# Editing a minibinder against a DUF427 protein

The target is a DUF427 domain-containing protein from Rotaria socialis.

Target sequence: MTKTAIWNGQILAESDKTVVVENNHYFPADSIKKEFFQDSNTHTTCGWKGVASYYTIVVDGKENKDAAWYYPNTKEAANNIKGYIAFWKGVKIQ

The starting binder is a 93-residue helical miniprotein: GEELSEEEEQERVGQLMARYYGFGDRGRAFLHAIASPDDSDADKVEALRDFLENEDASVDEFEERLEFANRRVPNPYMRRILRNFRRLRRLLR

A model of the two together, with the target as the first chain:
Amino acid sequence: MTKTAIWNGQILAESDKTVVVENNHYFPADSIKKEFFQDSNTHTTCGWKGVASYYTIVVDGKENKDAAWYYPNTKEAANNIKGYIAFWKGVKIQ
Amino acid sequence: GEELSEEEEQERVGQLMARYYGFGDRGRAFLHAIASPDDSDADKVEALRDFLENEDASVDEFEERLEFANRRVPNPYMRRILRNFRRLRRLLR
Repeated sequence: MTKTAIWNGQILAESDKTVVVENNHYFPADSIKKEFFQDSNTHTTCGWKGVASYYTIVVDGKENKDAAWYYPNTKEAANNIKGYIAFWKGVKIQ
Repeated sequence: GEELSEEEEQERVGQLMARYYGFGDRGRAFLHAIASPDDSDADKVEALRDFLENEDASVDEFEERLEFANRRVPNPYMRRILRNFRRLRRLLR
């Protein structure tokens, strides 16, 4: 089914090819509206997925720091979500 | 070892929480946010509100989970998380 990620009144991503891992919807990299995403220096490590990189979401001058993560270089068990983007911190998945 | 990097400390905490409580990436993002030395309390409270809205546990139950983790993986990162969680919890009131 088609899923959308929405924050501050704007659609950040839309896809019918999302993957659910650990109850998070992961959106294909080509489904995001890149103008709302800024690179972040934040990283976290998951033992089986690898190192997560983050985006800060910016919509209409408002920032949602580190509100999205993705795994650019996955370990084998997570290759199905390599480069896919997941959201938290008030981003709604509908 | 006793002198783990913060990244290694984060991973040990995340692994324990995942094993016992199903804790995943959202949880890791949350713990990073509340442990941050640079983020404001307002931003941390918002992260806490969002995290709790997406959990099937009360704030009391989640604090108990953090206390369990602190007993099993007592490192500087885990101690900072528990202190900050308790402080932010008071701000929710």

The site combines strands, which carry the target's Thr44, Thr45, Tyr54 and Trp69, with loops carrying its Lys49, Lys65, Trp88 and Lys89. All structures and outcomes here are computed, and none has been confirmed by experiment. Each variant is a single binder edit compared with the working design, meaning the best one so far.

## Asp25Pro

For predicted binding, Asp25Pro is very harmful. In the binder's second helix, Asp25 hydrogen-bonds to the target's Tyr26 and Tyr71 and forms a salt bridge with its Lys49. The variant has no reliable pose, plausibly because proline loses that polar network and can distort a helix.

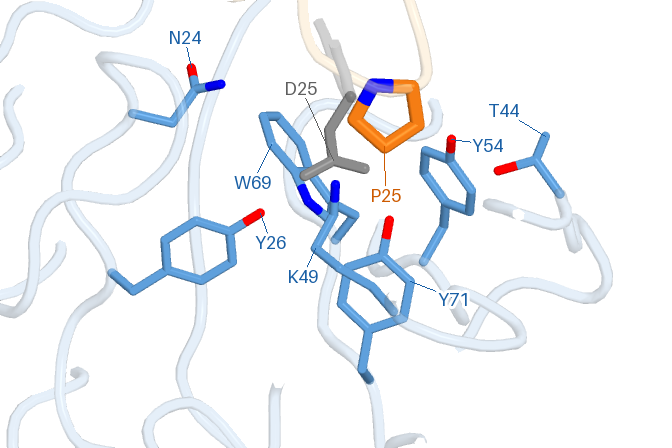
Asp25Pro near the target's Tyr26, Lys49 and Tyr71, with the old side chain gray, the new one orange and target residues blue. Each close-up shows one of several predicted models, with close polar atoms joined by dashes; the text counts only contacts that most of the models share.

## Arg26Pro

The computed verdict on Arg26Pro is strongly detrimental. Arg26, next along the helix, hydrogen-bonds to the target's Asn24 and Phe87 backbone and lies against Trp88. Proline cannot donate hydrogen bonds and may strain the helix, either of which could explain why the docking becomes uncertain.

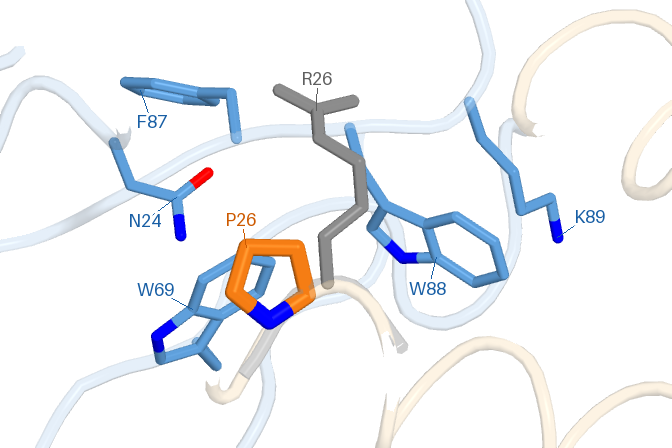
Arg26Pro laid onto the earlier pose, with the target's Asn24, Phe87 and Trp88.

## Arg26Lys

With Arg26Lys, the binder is predicted to bind less avidly, and no dependable pose emerges. Lysine keeps the charge but lacks arginine's flat, branched hydrogen-bonding end, so charge alone seems insufficient here.

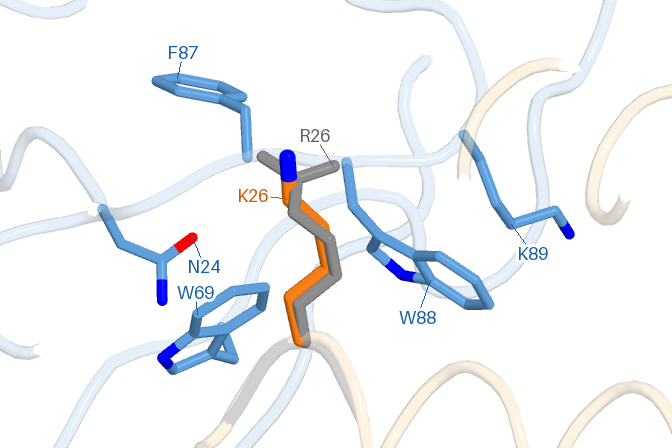
Arg26Lys beside the target's Asn24, Phe87 and Trp88.

## Phe23Arg

The Phe23Arg variant looks neither better nor worse in the prediction. This binder loop position has no consistent target contact until arginine reaches the target's Asn23. Elsewhere, the binder's Asp50 gains contact with the target's Trp88, while its Glu7 loses a hydrogen bond to the target's Thr45. The changes may cancel out.

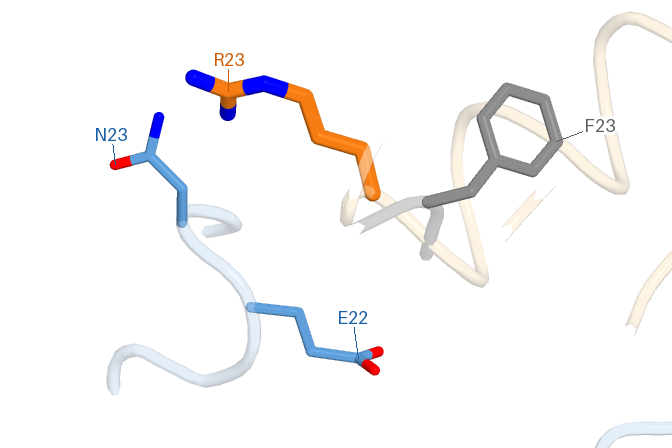
Phe23Arg with the target's Glu22 and Asn23.

## Arg26Ser

Arg26Ser is harmful to modelled binding and leaves the binder's placement unclear. Serine can hydrogen-bond, but it is probably too short to reach the target's Asn24 or cover Trp88 as arginine does.

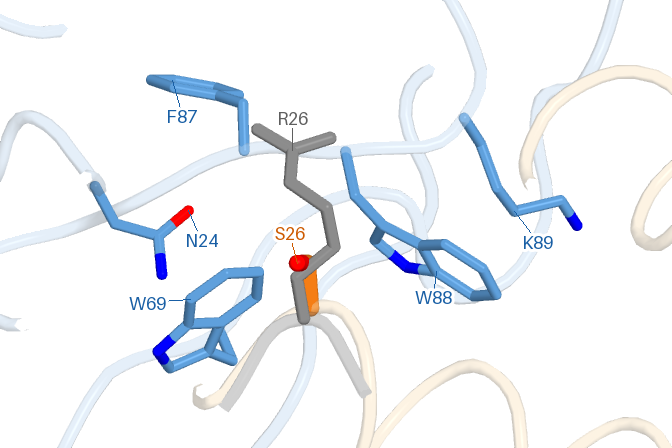
Arg26Ser near the target's Asn24 and Trp88.

## Asp39Ala

The predicted verdict on Asp39Ala is severely detrimental. From a binder loop, Asp39 forms a salt bridge with the target's Lys65. Alanine removes the charge and the pose becomes unreliable, suggesting that this pair anchors the complex, though aspartate could also support the loop's shape.

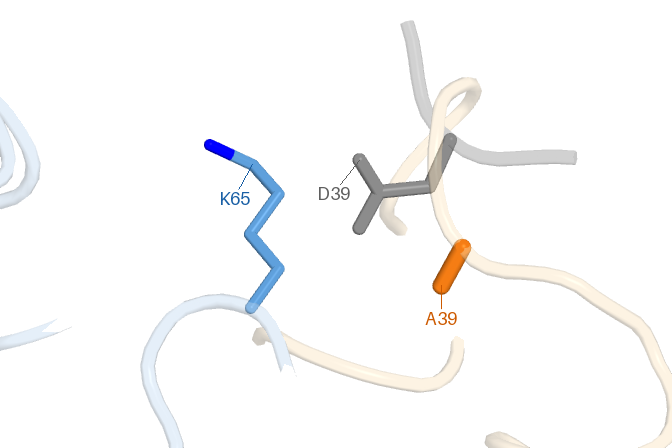
Asp39Ala with the target's Lys65.

## Ala29Ile

With Ala29Ile, the binder is expected to bind far less avidly. Ala29, in the second helix, nestles against the target's Tyr54 and Trp88. Isoleucine yields no convincing complex, probably because a branched side chain needs more room than those rings allow.

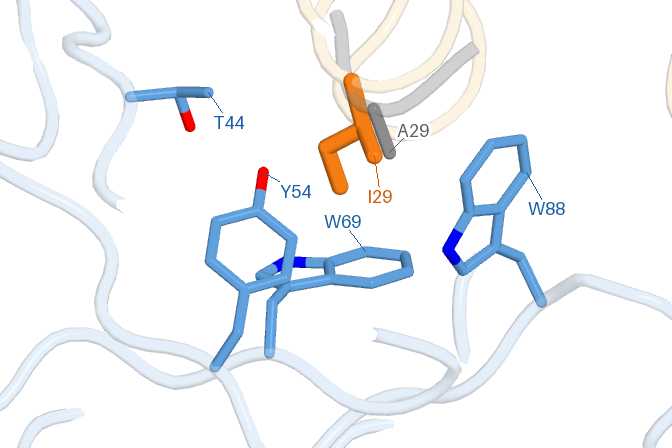
Ala29Ile among the target's Tyr54, Trp69 and Trp88.

## Gln10Met

In the prediction, Gln10Met looks level with the working design. Gln10, in the first helix, only grazes the target's His43 and Thr44, and methionine just brushes Thr44. The binder's Asp50 gains contact with the target's Trp88, while its Glu7 and Glu11 lose hydrogen bonds to the target's Thr45 and Gly47, which suggests those bonds are dispensable.

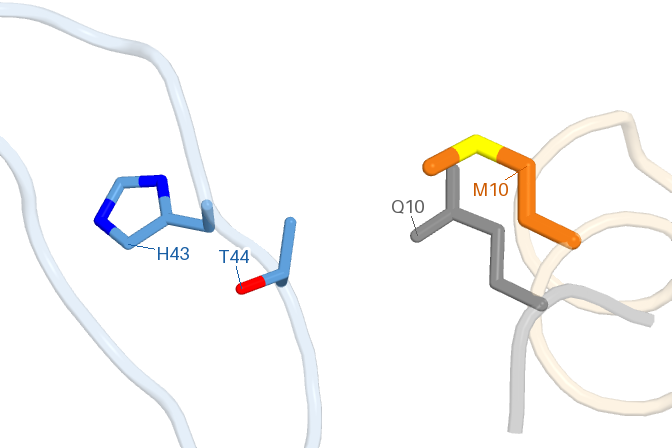
Gln10Met beside the target's His43 and Thr44.

## Arg26Gln

For predicted binding, Arg26Gln is inconsequential. Glutamine keeps the hydrogen bond to the target's Asn24 and rests against Trp69 and Trp88, although the bond to Phe87 goes, as does the binder's Glu11 bond. Given the proline, lysine and serine results, this position seems to need reach and a flat hydrogen-bonding end more than charge.

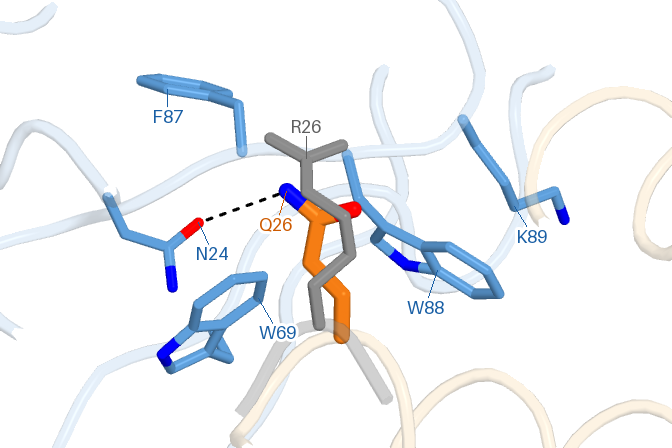
Arg26Gln with the target's Asn24, Trp69 and Trp88.

## Phe23Tyr

The computed verdict on Phe23Tyr is neutral. Neither ring holds a lasting contact with the target, so the added hydroxyl apparently has little to offer. The binder's Glu11 again loses its hydrogen bond without evident cost.

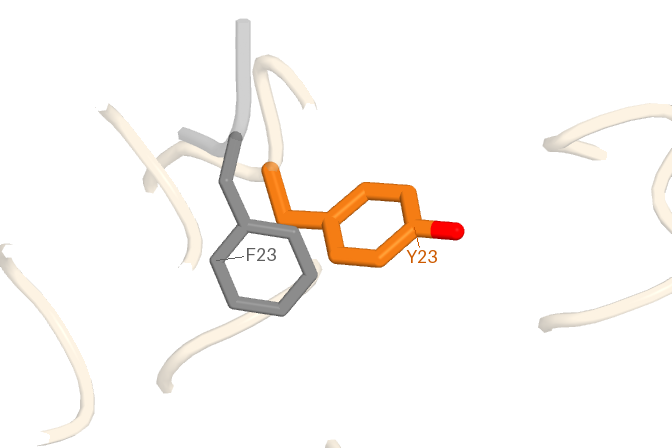
Phe23Tyr in close-up, with no target residue near enough to draw.

## Asp50Leu

With Asp50Leu, the binder is predicted to bind more avidly, and this becomes the working design. Asp50, in the third helix, hydrogen-bonds to the backbone of the target's Lys89 and Gly90. Leucine gives up those bonds and sits against both residues, while the binder's Glu11 bond also disappears. Nonpolar contact may suit this loop because it avoids the cost of stripping water from a carboxylate.

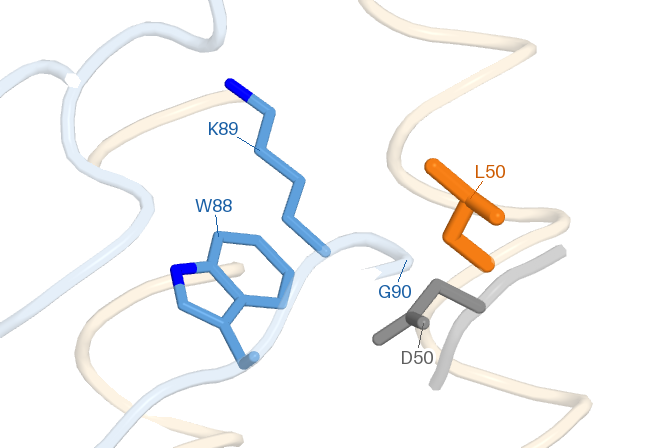
Asp50Leu beside the target's Trp88, Lys89 and Gly90.

## Leu16Lys

The Leu16Lys variant looks no better or worse in modelled binding, and is not kept. Neither side chain at this first-helix position engages the target consistently. The binder's Arg26 gains a hydrogen bond to the target's Asn23 backbone, to no clear benefit.

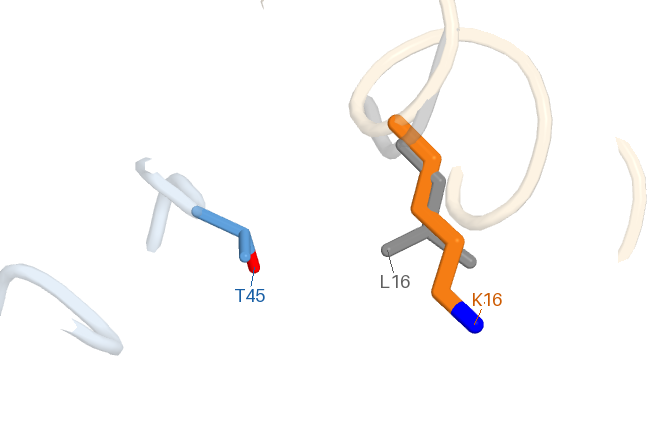
Leu16Lys with the target's Thr45.

## Val59Ala

Val59Ala is beneficial for predicted binding and joins Asp50Leu in the working design. In the fourth helix, neither valine nor alanine makes steady contact with the target. The binder's Arg26 gains the bond to the target's Asn23, but it also does so with Leu16Lys, so the contacts leave this gain unexplained.

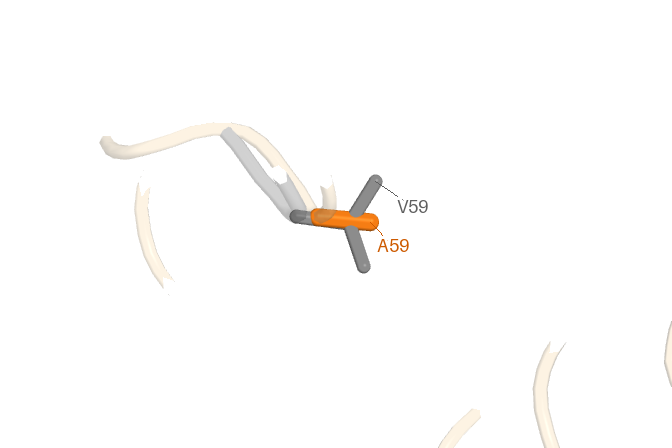
Val59Ala in close-up, with no target residue within drawing range.

## His32Pro

The modelled verdict on His32Pro is heavily detrimental. His32, in the second helix, leans on the target's Thr42 and hydrogen-bonds to it. Proline gives no trustworthy pose, and a disrupted helix may matter as much as the lost contact.

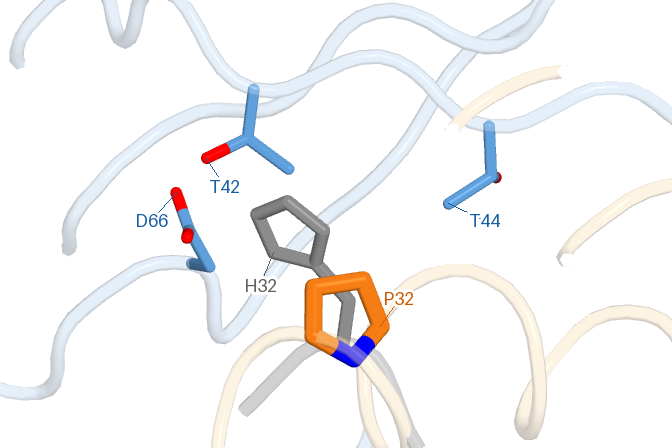
His32Pro laid onto the earlier pose, with the target's Thr42, Thr44 and Asp66.

## Ala33Gln

With Ala33Gln, the binder is expected to bind much less avidly. Ala33 lies against the target's Trp88, one helical turn from Ala29. The variant cannot be placed with confidence, likely because a longer, polar side chain crowds the ring.

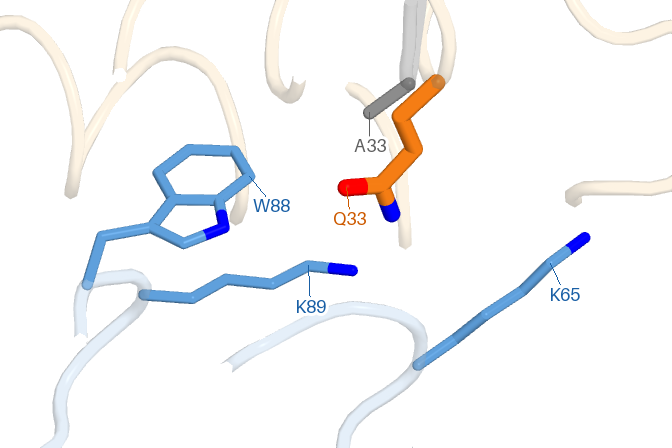
Ala33Gln laid onto the earlier pose, with the target's Lys65, Trp88 and Lys89.

## Arg28Ile

The Arg28Ile variant looks like a far better binder in the prediction, and is carried forward. Arg28, in the second helix, touches the target's Thr44 and Cys46 and hydrogen-bonds to the Thr45 backbone, but brings positive charge close to Lys49. Isoleucine keeps only the Thr44 contact.

The binder's first helix now engages, with Arg12 against the target's Thr45 and Arg19 bonded to that residue's backbone. Arg19 is itself near the target's Lys49, so charge relief is an incomplete explanation. More plausibly, the compact isoleucine makes room for the first helix.

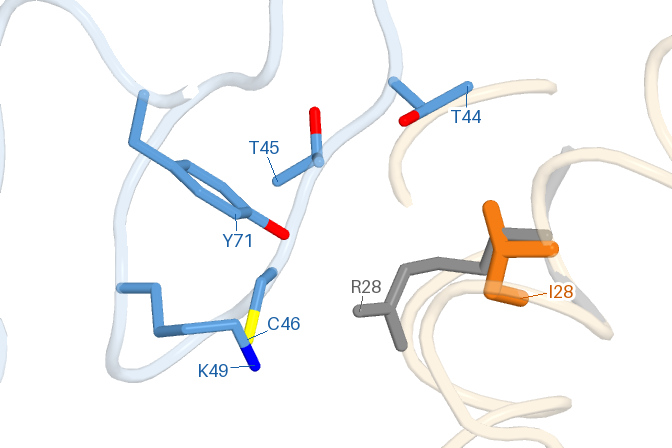
Arg28Ile with the target's Thr44, Thr45, Cys46 and Lys49.

## Arg19Ile

For predicted binding, Arg19Ile is very harmful. Arg19 hydrogen-bonds to the target's Thr45 backbone and lies against Cys46, whereas isoleucine holds no stable contact. The pose shifts, and the binder's Arg12 and Gln15 lose their hold on the target's Thr44–Thr45 stretch. Arg19 therefore appears to secure the first helix.

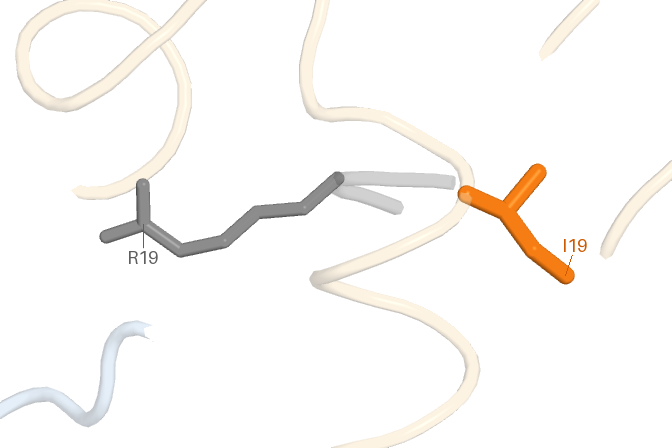
Arg19Ile with the old binder laid onto the new pose and no target residue near enough to draw.

## Arg19Lys

The computed verdict on Arg19Lys is detrimental. Lysine forms a salt bridge with the target's Glu22, but loses the Thr45 and Cys46 contacts and remains close to Lys49. Together with the isoleucine result, this suggests that arginine's grip on the backbone matters more than positive charge.

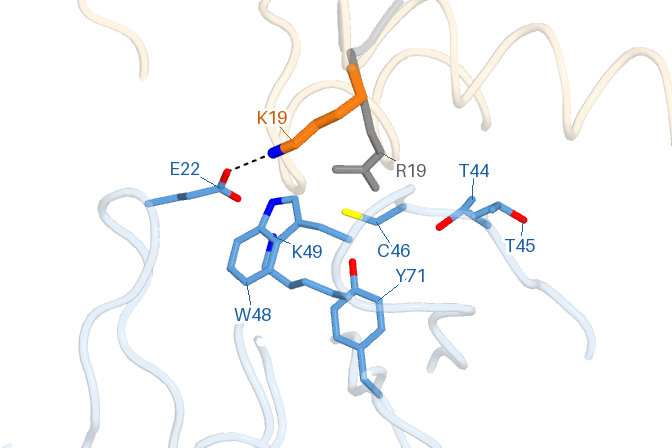
Arg19Lys with the target's Glu22, Thr45, Cys46 and Lys49.

## What this target wants from a binder

The best design combines Arg28Ile, Asp50Leu and Val59Ala. It has a confidently modelled interface and is predicted to bind far better than the start.

Final sequence: GEELSEEEEQERVGQLMARYYGFGDRGIAFLHAIASPDDSDADKVEALRLFLENEDASADEFEERLEFANRRVPNPYMRRILRNFRRLRRLLR

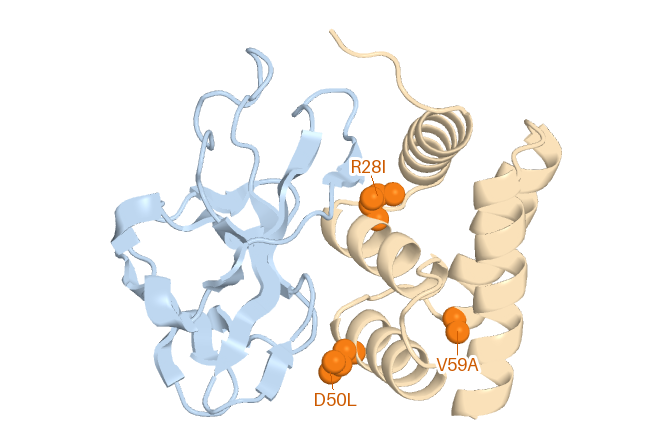
The whole final complex, with the target pale blue, the binder pale orange and side chains that differ from the start as orange spheres.

The predictions favor an interface built around the binder's second helix, with small residues at 29 and 33 against the target's Trp88. They favor aspartates at 25 and 39, paired with the target's Lys49 and Lys65, and arginine or glutamine at 26 to reach its Asn24.

Around that core, they favor isoleucine at 28 against the target's Thr44, leucine at 50 against its Lys89 and Gly90, and arginine at 19 to hold its Thr45 backbone. Alanine at 59 helps for unclear reasons, while binder positions 10, 16 and 23 tolerate the edits tried.

They disfavor proline in the second helix, extra bulk at 29 or 33, removing the charge at 39, and lysine as a stand-in for arginine at 19 or 26.